The target was a phosphatase from Eubacteriales.

Target sequence: MTKLFDTHTHTIVSGHAFSTLEEYVATCKRLGLEGFATTDHGPAMIGSADLIYFYNLATLPRLIDGVRILRGVEANIIGHDGSLDLSESALKRLDLCIASYHEITLPPAGKAEHTEAWLAVINNPLVDILGHTGRGPFLFDVDTVLKACRKNNKVLEINNHTLSSGFMQHNCLEIARACRRHGVLVAVNSDAHFSGDLGEVSAALKLLKEIDFPEELVINRDYSTFSRWLKERKPWISDL

Starting minibinder sequence: GLSQKVRDEMIEAIVLDLAYYFGDEEYTDAEVRRVLRKEAGEFFPGYMTEDLIDETVRQFKEEMAAR

A model of the two together, with the target as the first chain:
């Protein structure tokens, strides 16, 4: 995927990542990529920015030195009822919302509780992508959640950072097989915490190749495909 | 503290991932424990106790023997 539009990246804003936005722009240019989404952790993540940063993203140019930038967040799931750490008004101002479980923002419960939380998240019209779902200990009923994803036009992330250890690959593989089986759109993302890792998705692509995953289901295979899907979901967003 | 139900669900999932990770390759107890402590500790911080590791290794060996 030579035109991949990476939709999951972290800057120094997240508090545990190492790069500025301009360093991502420079790397994007070096790699010949069209752009990326900036998706720092929501406010519940220790060390991440407060809500005002996410409101101020509305002032960030969408084109910097020829590089396309989407204004996003990796929102934290903070309740097993699907509650997120950003309000509806904050999310509506952004281009992109990834919803993710993190142990530090919500301790794991059981498979049933995580399944119900994901179903609630899927029913939130402002959530676009379900983040790093193959990462334990946040197990869930895979077929139930993915059927809901298909019905609600939600994207499941194939997260390279989760796969890079070589551990949890079975869980990630089973989720990817279920995506193929149910026709669920996926996003292949780096989850970069350093700009040098922008677009680094080799482990995720290897997993998808192993199951002969259809490229047409990879929604972020290029910017035009991703942005068209996003405009359909969020017609109020201008200048995509 | 994880409930016994959550603990059992985690062990089951980890055992399947270990079976995938090792495949048909030979392994030692030390190698399995090293993988658990290093790799699972990254994604299960605070939950990878020695008791959980011991039970996971035991169930992994049973899983591989049944294959």

All structures and effects on binding described here were computed, and none has been tested by experiment.

The first candidate put leucine in place of the binder's Tyr21, which grazed the target's Gly166 and Phe167, and lysine in place of Leu36, which had no steady contact. The variant was predicted to be about as able to bind as before. Leu21 packed against the target's Gln169 and Lys36 brushed Phe167, but the binder's Asp17 and Val35 lost their packing on Phe167. Gains and losses may have cancelled, and the starting design remained the parent sequence.

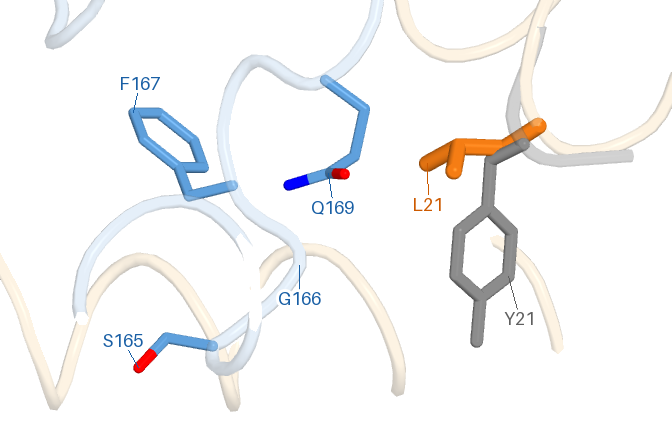
Leucine in place of Tyr21 near the target's Gly166, Phe167 and Gln169, with the old side chain gray, the new one orange and target residues blue. Throughout, dashed lines are the polar contacts of just the one model drawn; a bond that most other predictions lack is treated as absent in the text.

Next came glutamate in place of Asp17, a residue in the binder's first helix that packed against the target's Phe167, Met168 and His170 and hydrogen-bonded to the backbone of His170 and Asn171. The predicted result was a large improvement in binding. Glu17 kept those contacts and added a hydrogen bond to the backbone of Gln169. These backbone groups begin a target helix, where exposed amides welcome a negative charge, and the longer side chain probably reached them better. This became the parent sequence.

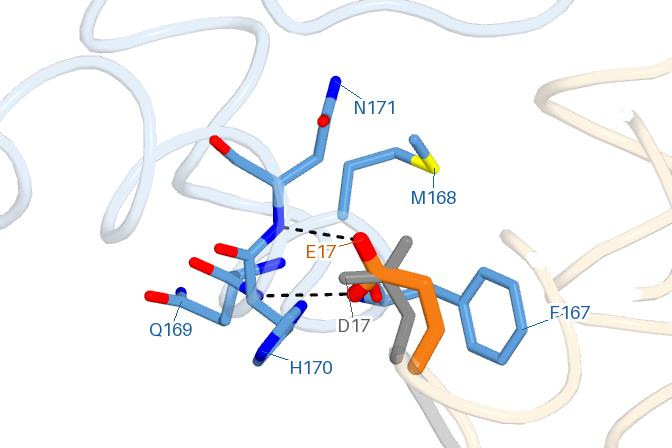
Glutamate in place of Asp17, with target residues Phe167 through Asn171.

Another candidate carried tyrosine in place of Phe44, a binder loop residue resting on the target's Gly136, Pro137 and Met168. It was expected to bind about equally well. Tyr44 stayed on Gly136 and Pro137 but left Met168, while the binder's Tyr21 settled against Phe167. Either ring seemed to suit the site, and the substitution was set aside.

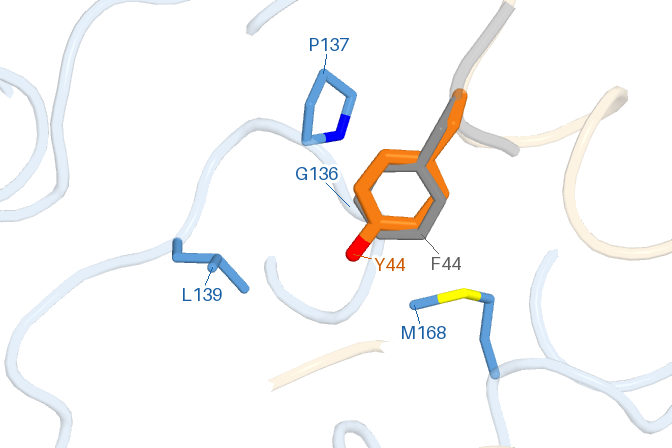
Tyrosine in place of Phe44, with the target's Gly136, Pro137 and Met168.

Tryptophan in place of Tyr21, near the target's Gly166 and Phe167, was then paired with alanine in place of Glu42, which had no steady contact. The pair was predicted to leave the binder better able to bind. Trp21 packed against both target residues, while Ala42 stayed clear. The broader ring plausibly covered this patch more fully, though its effect was not isolated. Both substitutions entered the parent sequence.

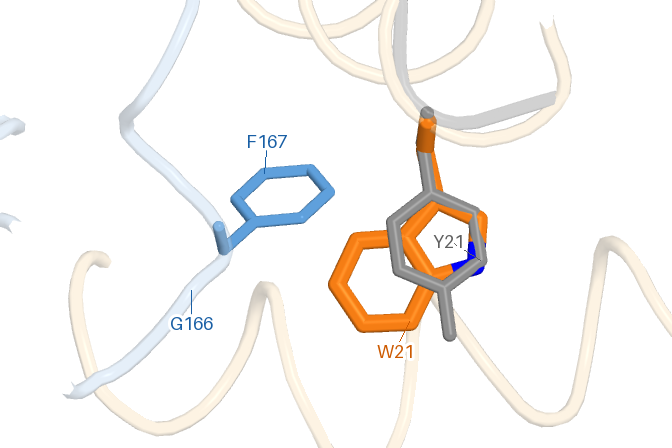
Tryptophan in place of Tyr21, with the target's Gly166 and Phe167.

The next candidate had tyrosine in place of Glu9, which packed on the target's Lys111 and hydrogen-bonded to its backbone, and tryptophan in place of Tyr47, which hydrogen-bonded to the target's Glu103 and lay against Pro108 and Pro137. The modeled result was a large loss of binding. Tyr9 bonded instead to the backbone of Ala109 and Pro137 and packed on Gly110 and Leu139. Trp47 kept the prolines but lost Glu103. The new contacts apparently could not replace the original polar ones, and the parent sequence stood.

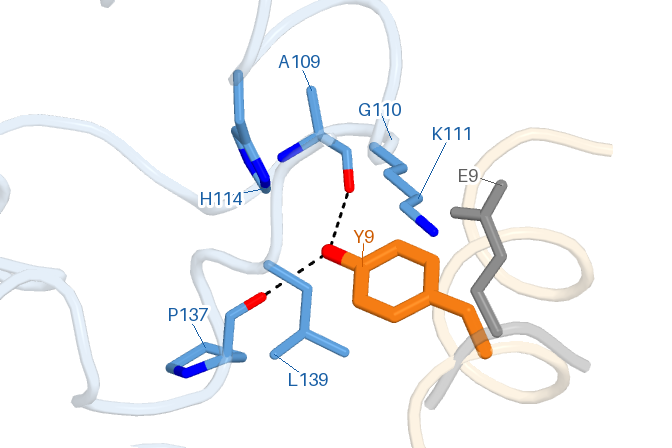
Tyrosine in place of Glu9, with the target's Ala109, Gly110, Lys111, Pro137 and Leu139.

Histidine in place of Trp21, which lay on the target's Gly166 and Phe167, came with isoleucine in place of Phe43, which touched the target's Arg135, Ser165, Phe167 and Met168. This binder was expected to bind worse. His21 made no steady contact, and Ile43 traded Arg135 and Ser165 for Gly136. Both side chains were smaller and probably covered less of the target, so neither was kept.

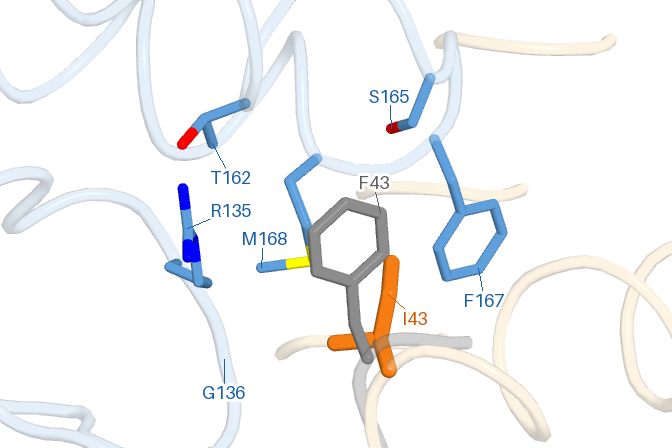
Isoleucine in place of Phe43, with the target's Arg135, Gly136, Ser165, Phe167 and Met168.

Phenylalanine in place of Leu16, which packed on the target's His170, was combined with lysine in place of Glu17, the hydrogen-bonding partner of the backbone from Gln169 to Asn171. The variant was predicted to be far less able to bind, and it was dropped. No reliable bound structure emerged. Lysine cannot accept hydrogen bonds from backbone amides, a likely cause, although the bulkier Phe16 may have contributed.

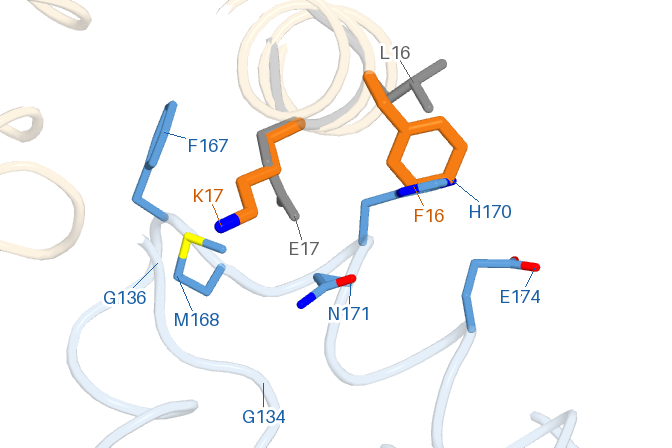
Lysine in place of Glu17 and phenylalanine in place of Leu16, overlaid on the parent's pose near the target's Phe167, His170 and Asn171.

A further candidate put leucine in place of Ile14 and valine in place of Ala40, where the binder's first and second helices both met the target's Phe167. The predicted result was a loss of binding. Neither new residue held a steady contact, and the binder's Glu17 and Trp21 also came away from Phe167. The fit around that ring seemed sensitive to shape, even among hydrophobic residues. The parent sequence was retained.

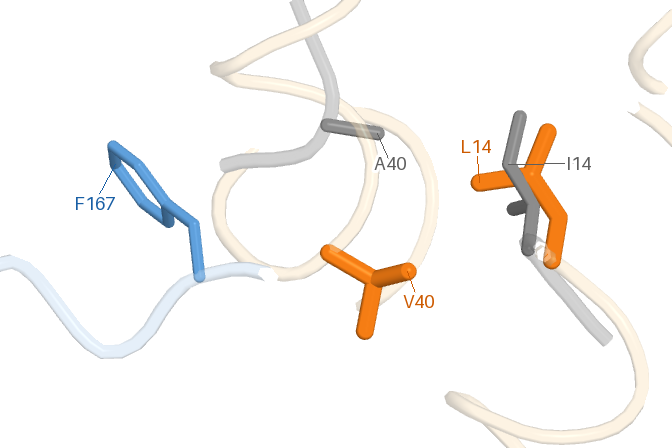
Valine in place of Ala40 and leucine in place of Ile14, with the target's Phe167.

Lysine in place of Glu25 reversed a charge in a binder loop with no steady target contact. The candidate was expected to bind about equally well. Lys25 also stayed away from the target, which probably explained the indifference, and the parent sequence did not change.

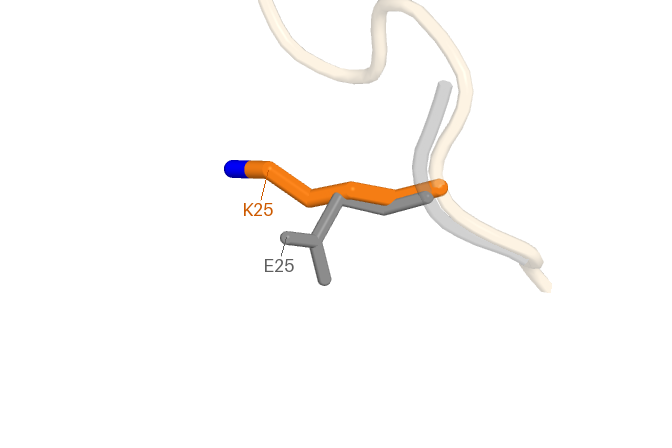
Lysine in place of Glu25, with no target residue close enough to draw.

Then came alanine in place of Glu9, the partner of the target's Lys111, and valine in place of Leu18, which packed on the target's Phe167. The variant was predicted to be much less able to bind and was discarded. Val18 still reached Phe167, but Ala9 only grazed Leu139. Losing the hydrogen bond and a negative charge beside Lys111 seemed the likelier cause.

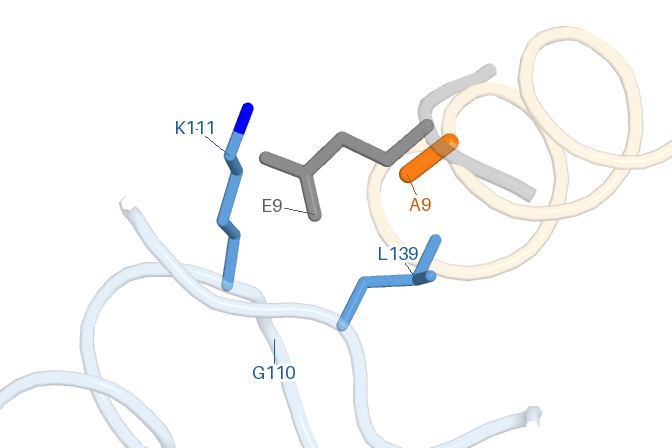
Alanine in place of Glu9, with the target's Gly110, Lys111 and Leu139.

Two earlier substitutions were then combined: lysine in place of Glu25, away from the interface, and tyrosine in place of Phe44, on the target's Gly136, Pro137 and Met168. The modeled result was an improvement in binding. Lys25 had no steady contact, Tyr44 gave up Met168, and the binder's Phe43 left Ser165. These contacts did not explain the gain, and each substitution alone had looked neutral, though Tyr44 had been tried on an earlier parent. Both were carried forward.

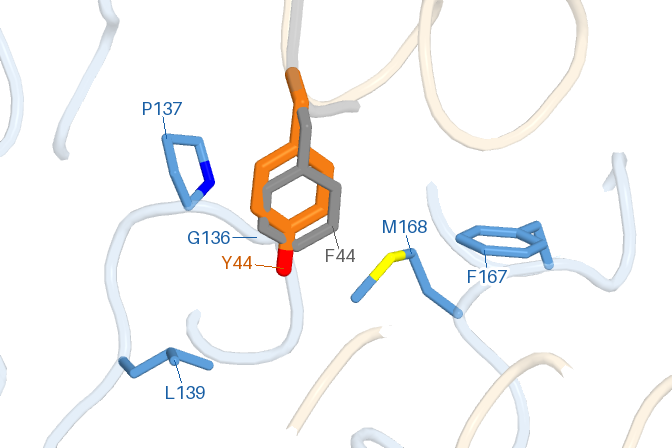
Tyrosine in place of Phe44, with the target's Gly136, Pro137, Phe167 and Met168.

Isoleucine in place of Ala13, which sat against the target's Leu139, accompanied leucine in place of Glu17, which bonded to the target backbone from Gln169 to Asn171. This binder was expected to bind far worse, and the parent sequence stayed. The model found no convincing way to place it. Leucine offered those amides no partner, and isoleucine may have crowded Leu139.

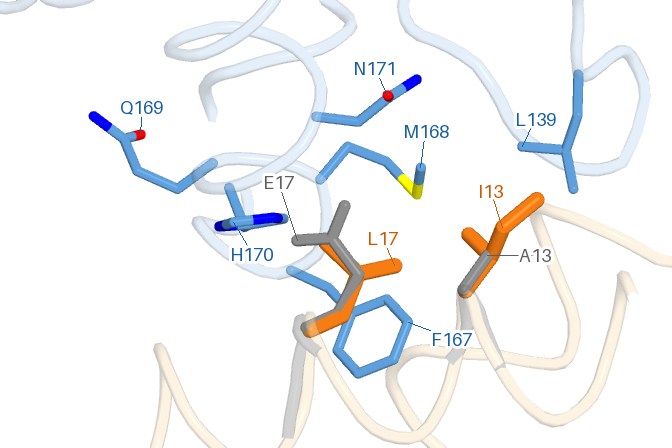
Leucine in place of Glu17 and isoleucine in place of Ala13, overlaid on the parent's pose near the target's Leu139 and Phe167 through Asn171.

The following candidate had proline in place of Glu9, beside the target's Lys111, and phenylalanine in place of Tyr20, which lay on the target's Gln169, His170 and Leu173. It was predicted to be far less able to bind and was not kept. Phe20 preserved that packing, and the binder's Lys5 gained a salt bridge to the target's Glu113, but Pro9 lost Lys111 and only brushed Leu139. Proline may also have strained the binder's helix.

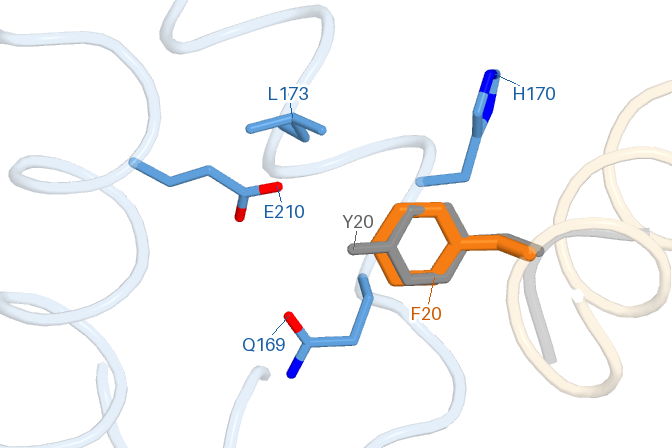
Phenylalanine in place of Tyr20, with the target's Gln169, His170, Leu173 and Glu210.

Tyrosine in place of Trp21, on the target's Gly166 and Phe167, was tried with arginine in place of Lys61, which had no steady contact in the binder's third helix. The predicted result was a loss of binding. Tyr21 still packed on both residues and Arg61 stayed clear, while Phe167 gained the binder's Leu18 and lost its Phe43. The smaller ring may have supported this cluster less well, and the parent sequence kept its tryptophan.

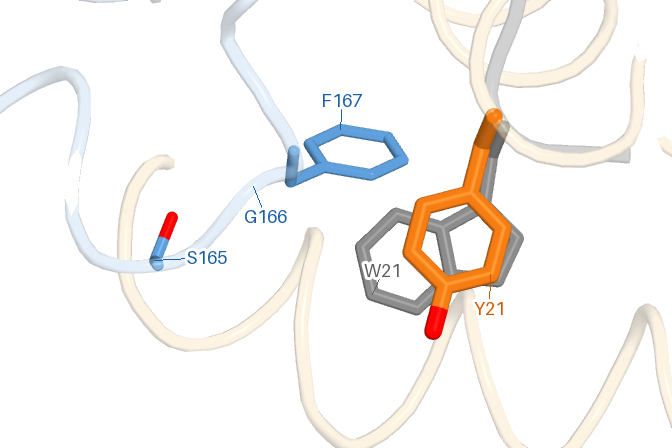
Tyrosine in place of Trp21, with the target's Ser165, Gly166 and Phe167.

Glutamine in place of Glu9, at the target's Lys111, was paired with phenylalanine in place of Tyr44, on the target's Gly136 and Pro137. This candidate was expected to bind much worse and was passed over. Gln9 kept both the hydrogen bond and the packing, and Phe44 regained Met168, so the contacts did not account for the drop. The missing charge near Lys111, the missing hydroxyl, or both may have mattered.

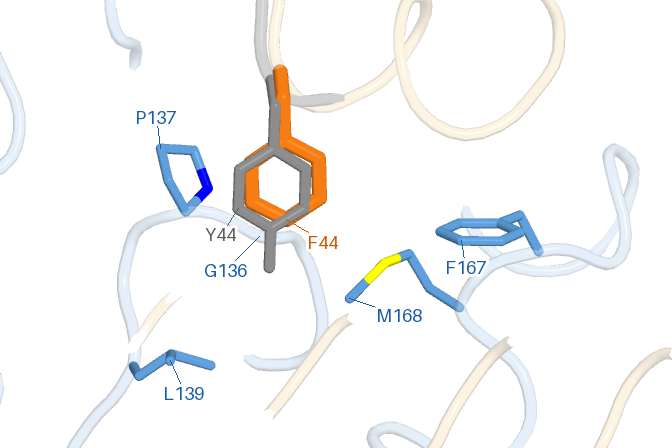
Phenylalanine in place of Tyr44, with the target's Gly136, Pro137 and Met168.

Another pairing restored tyrosine in place of Trp21, on the target's Gly166 and Phe167, and phenylalanine in place of Tyr44, on its Gly136 and Pro137. The variant was predicted to be far less able to bind. Tyr21 only skimmed its patch, Phe44 again reached Met168, and the binder's Phe43 shifted from Thr162 to Ser165. The drop exceeded that with Tyr21 and Arg61, suggesting that Tyr44 helped in this background, for reasons the contacts left unclear. The parent sequence was unchanged.

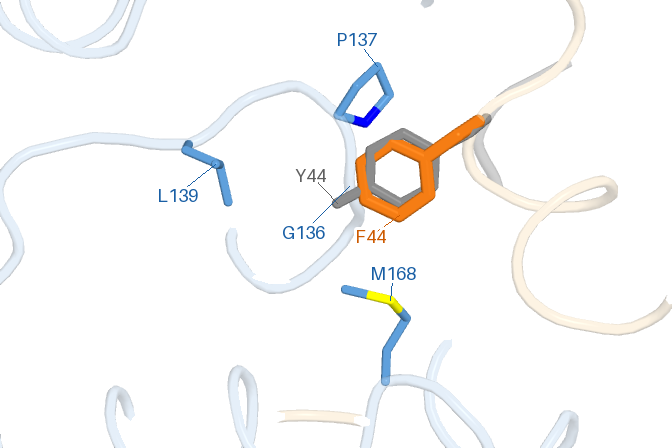
Phenylalanine in place of Tyr44, with the target's Gly136, Pro137, Leu139 and Met168.

Tryptophan was also put in place of both Ile14, by then only just touching the target's Phe167, and Glu17, with its bonds to the target backbone. The predicted result was a large loss of binding, and the candidate was dropped. No dependable complex was modeled. The carboxylate was gone, and two bulky rings probably could not fit.

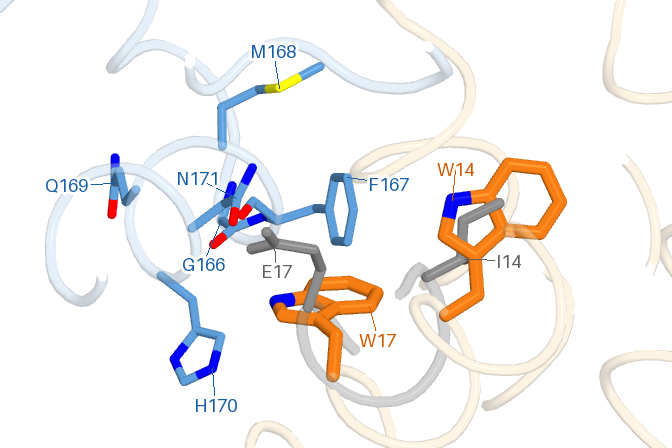
Tryptophan in place of Glu17 and Ile14, overlaid near the target's Gly166 through Asn171.

The best design carried Glu17, Trp21, Lys25, Ala42 and Tyr44. It had a confidently modeled interface and was predicted to bind far better than the starting design.

Best sequence: GLSQKVRDEMIEAIVLELAYWFGDKEYTDAEVRRVLRKEAGAFYPGYMTEDLIDETVRQFKEEMAAR

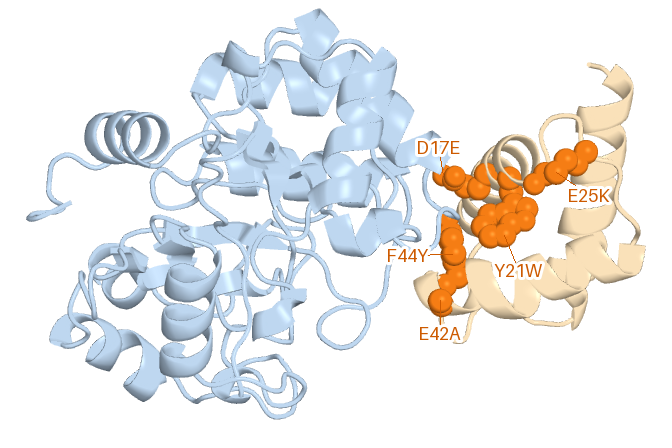
The whole final complex, with the target pale blue, the binder pale orange and the side chains that differ from the start as orange spheres.

Above all, the predictions favored glutamate at binder position 17, reaching the target backbone from Gln169 to Asn171. It was the only substitution to improve predicted binding alone, and candidates with lysine, leucine or tryptophan there had no reliable pose. They also favored glutamate at position 9, beside the target's Lys111, where even glutamine fared badly, although every replacement came with a second substitution.

Around the target's Phe167, the models preferred a close hydrophobic fit from the binder's Trp21, Phe43, Val35 and Ala40. Aromatic rings also served on either side, with Tyr20 against the target's Gln169, His170 and Leu173, Tyr44 against Gly136 and Pro137, and Tyr47 against Pro108. The predictions argued against giving up either glutamate, shrinking the rings at positions 21 and 43, or adding bulk at the snug alanines at positions 13 and 40, with the caution that this evidence came from paired substitutions.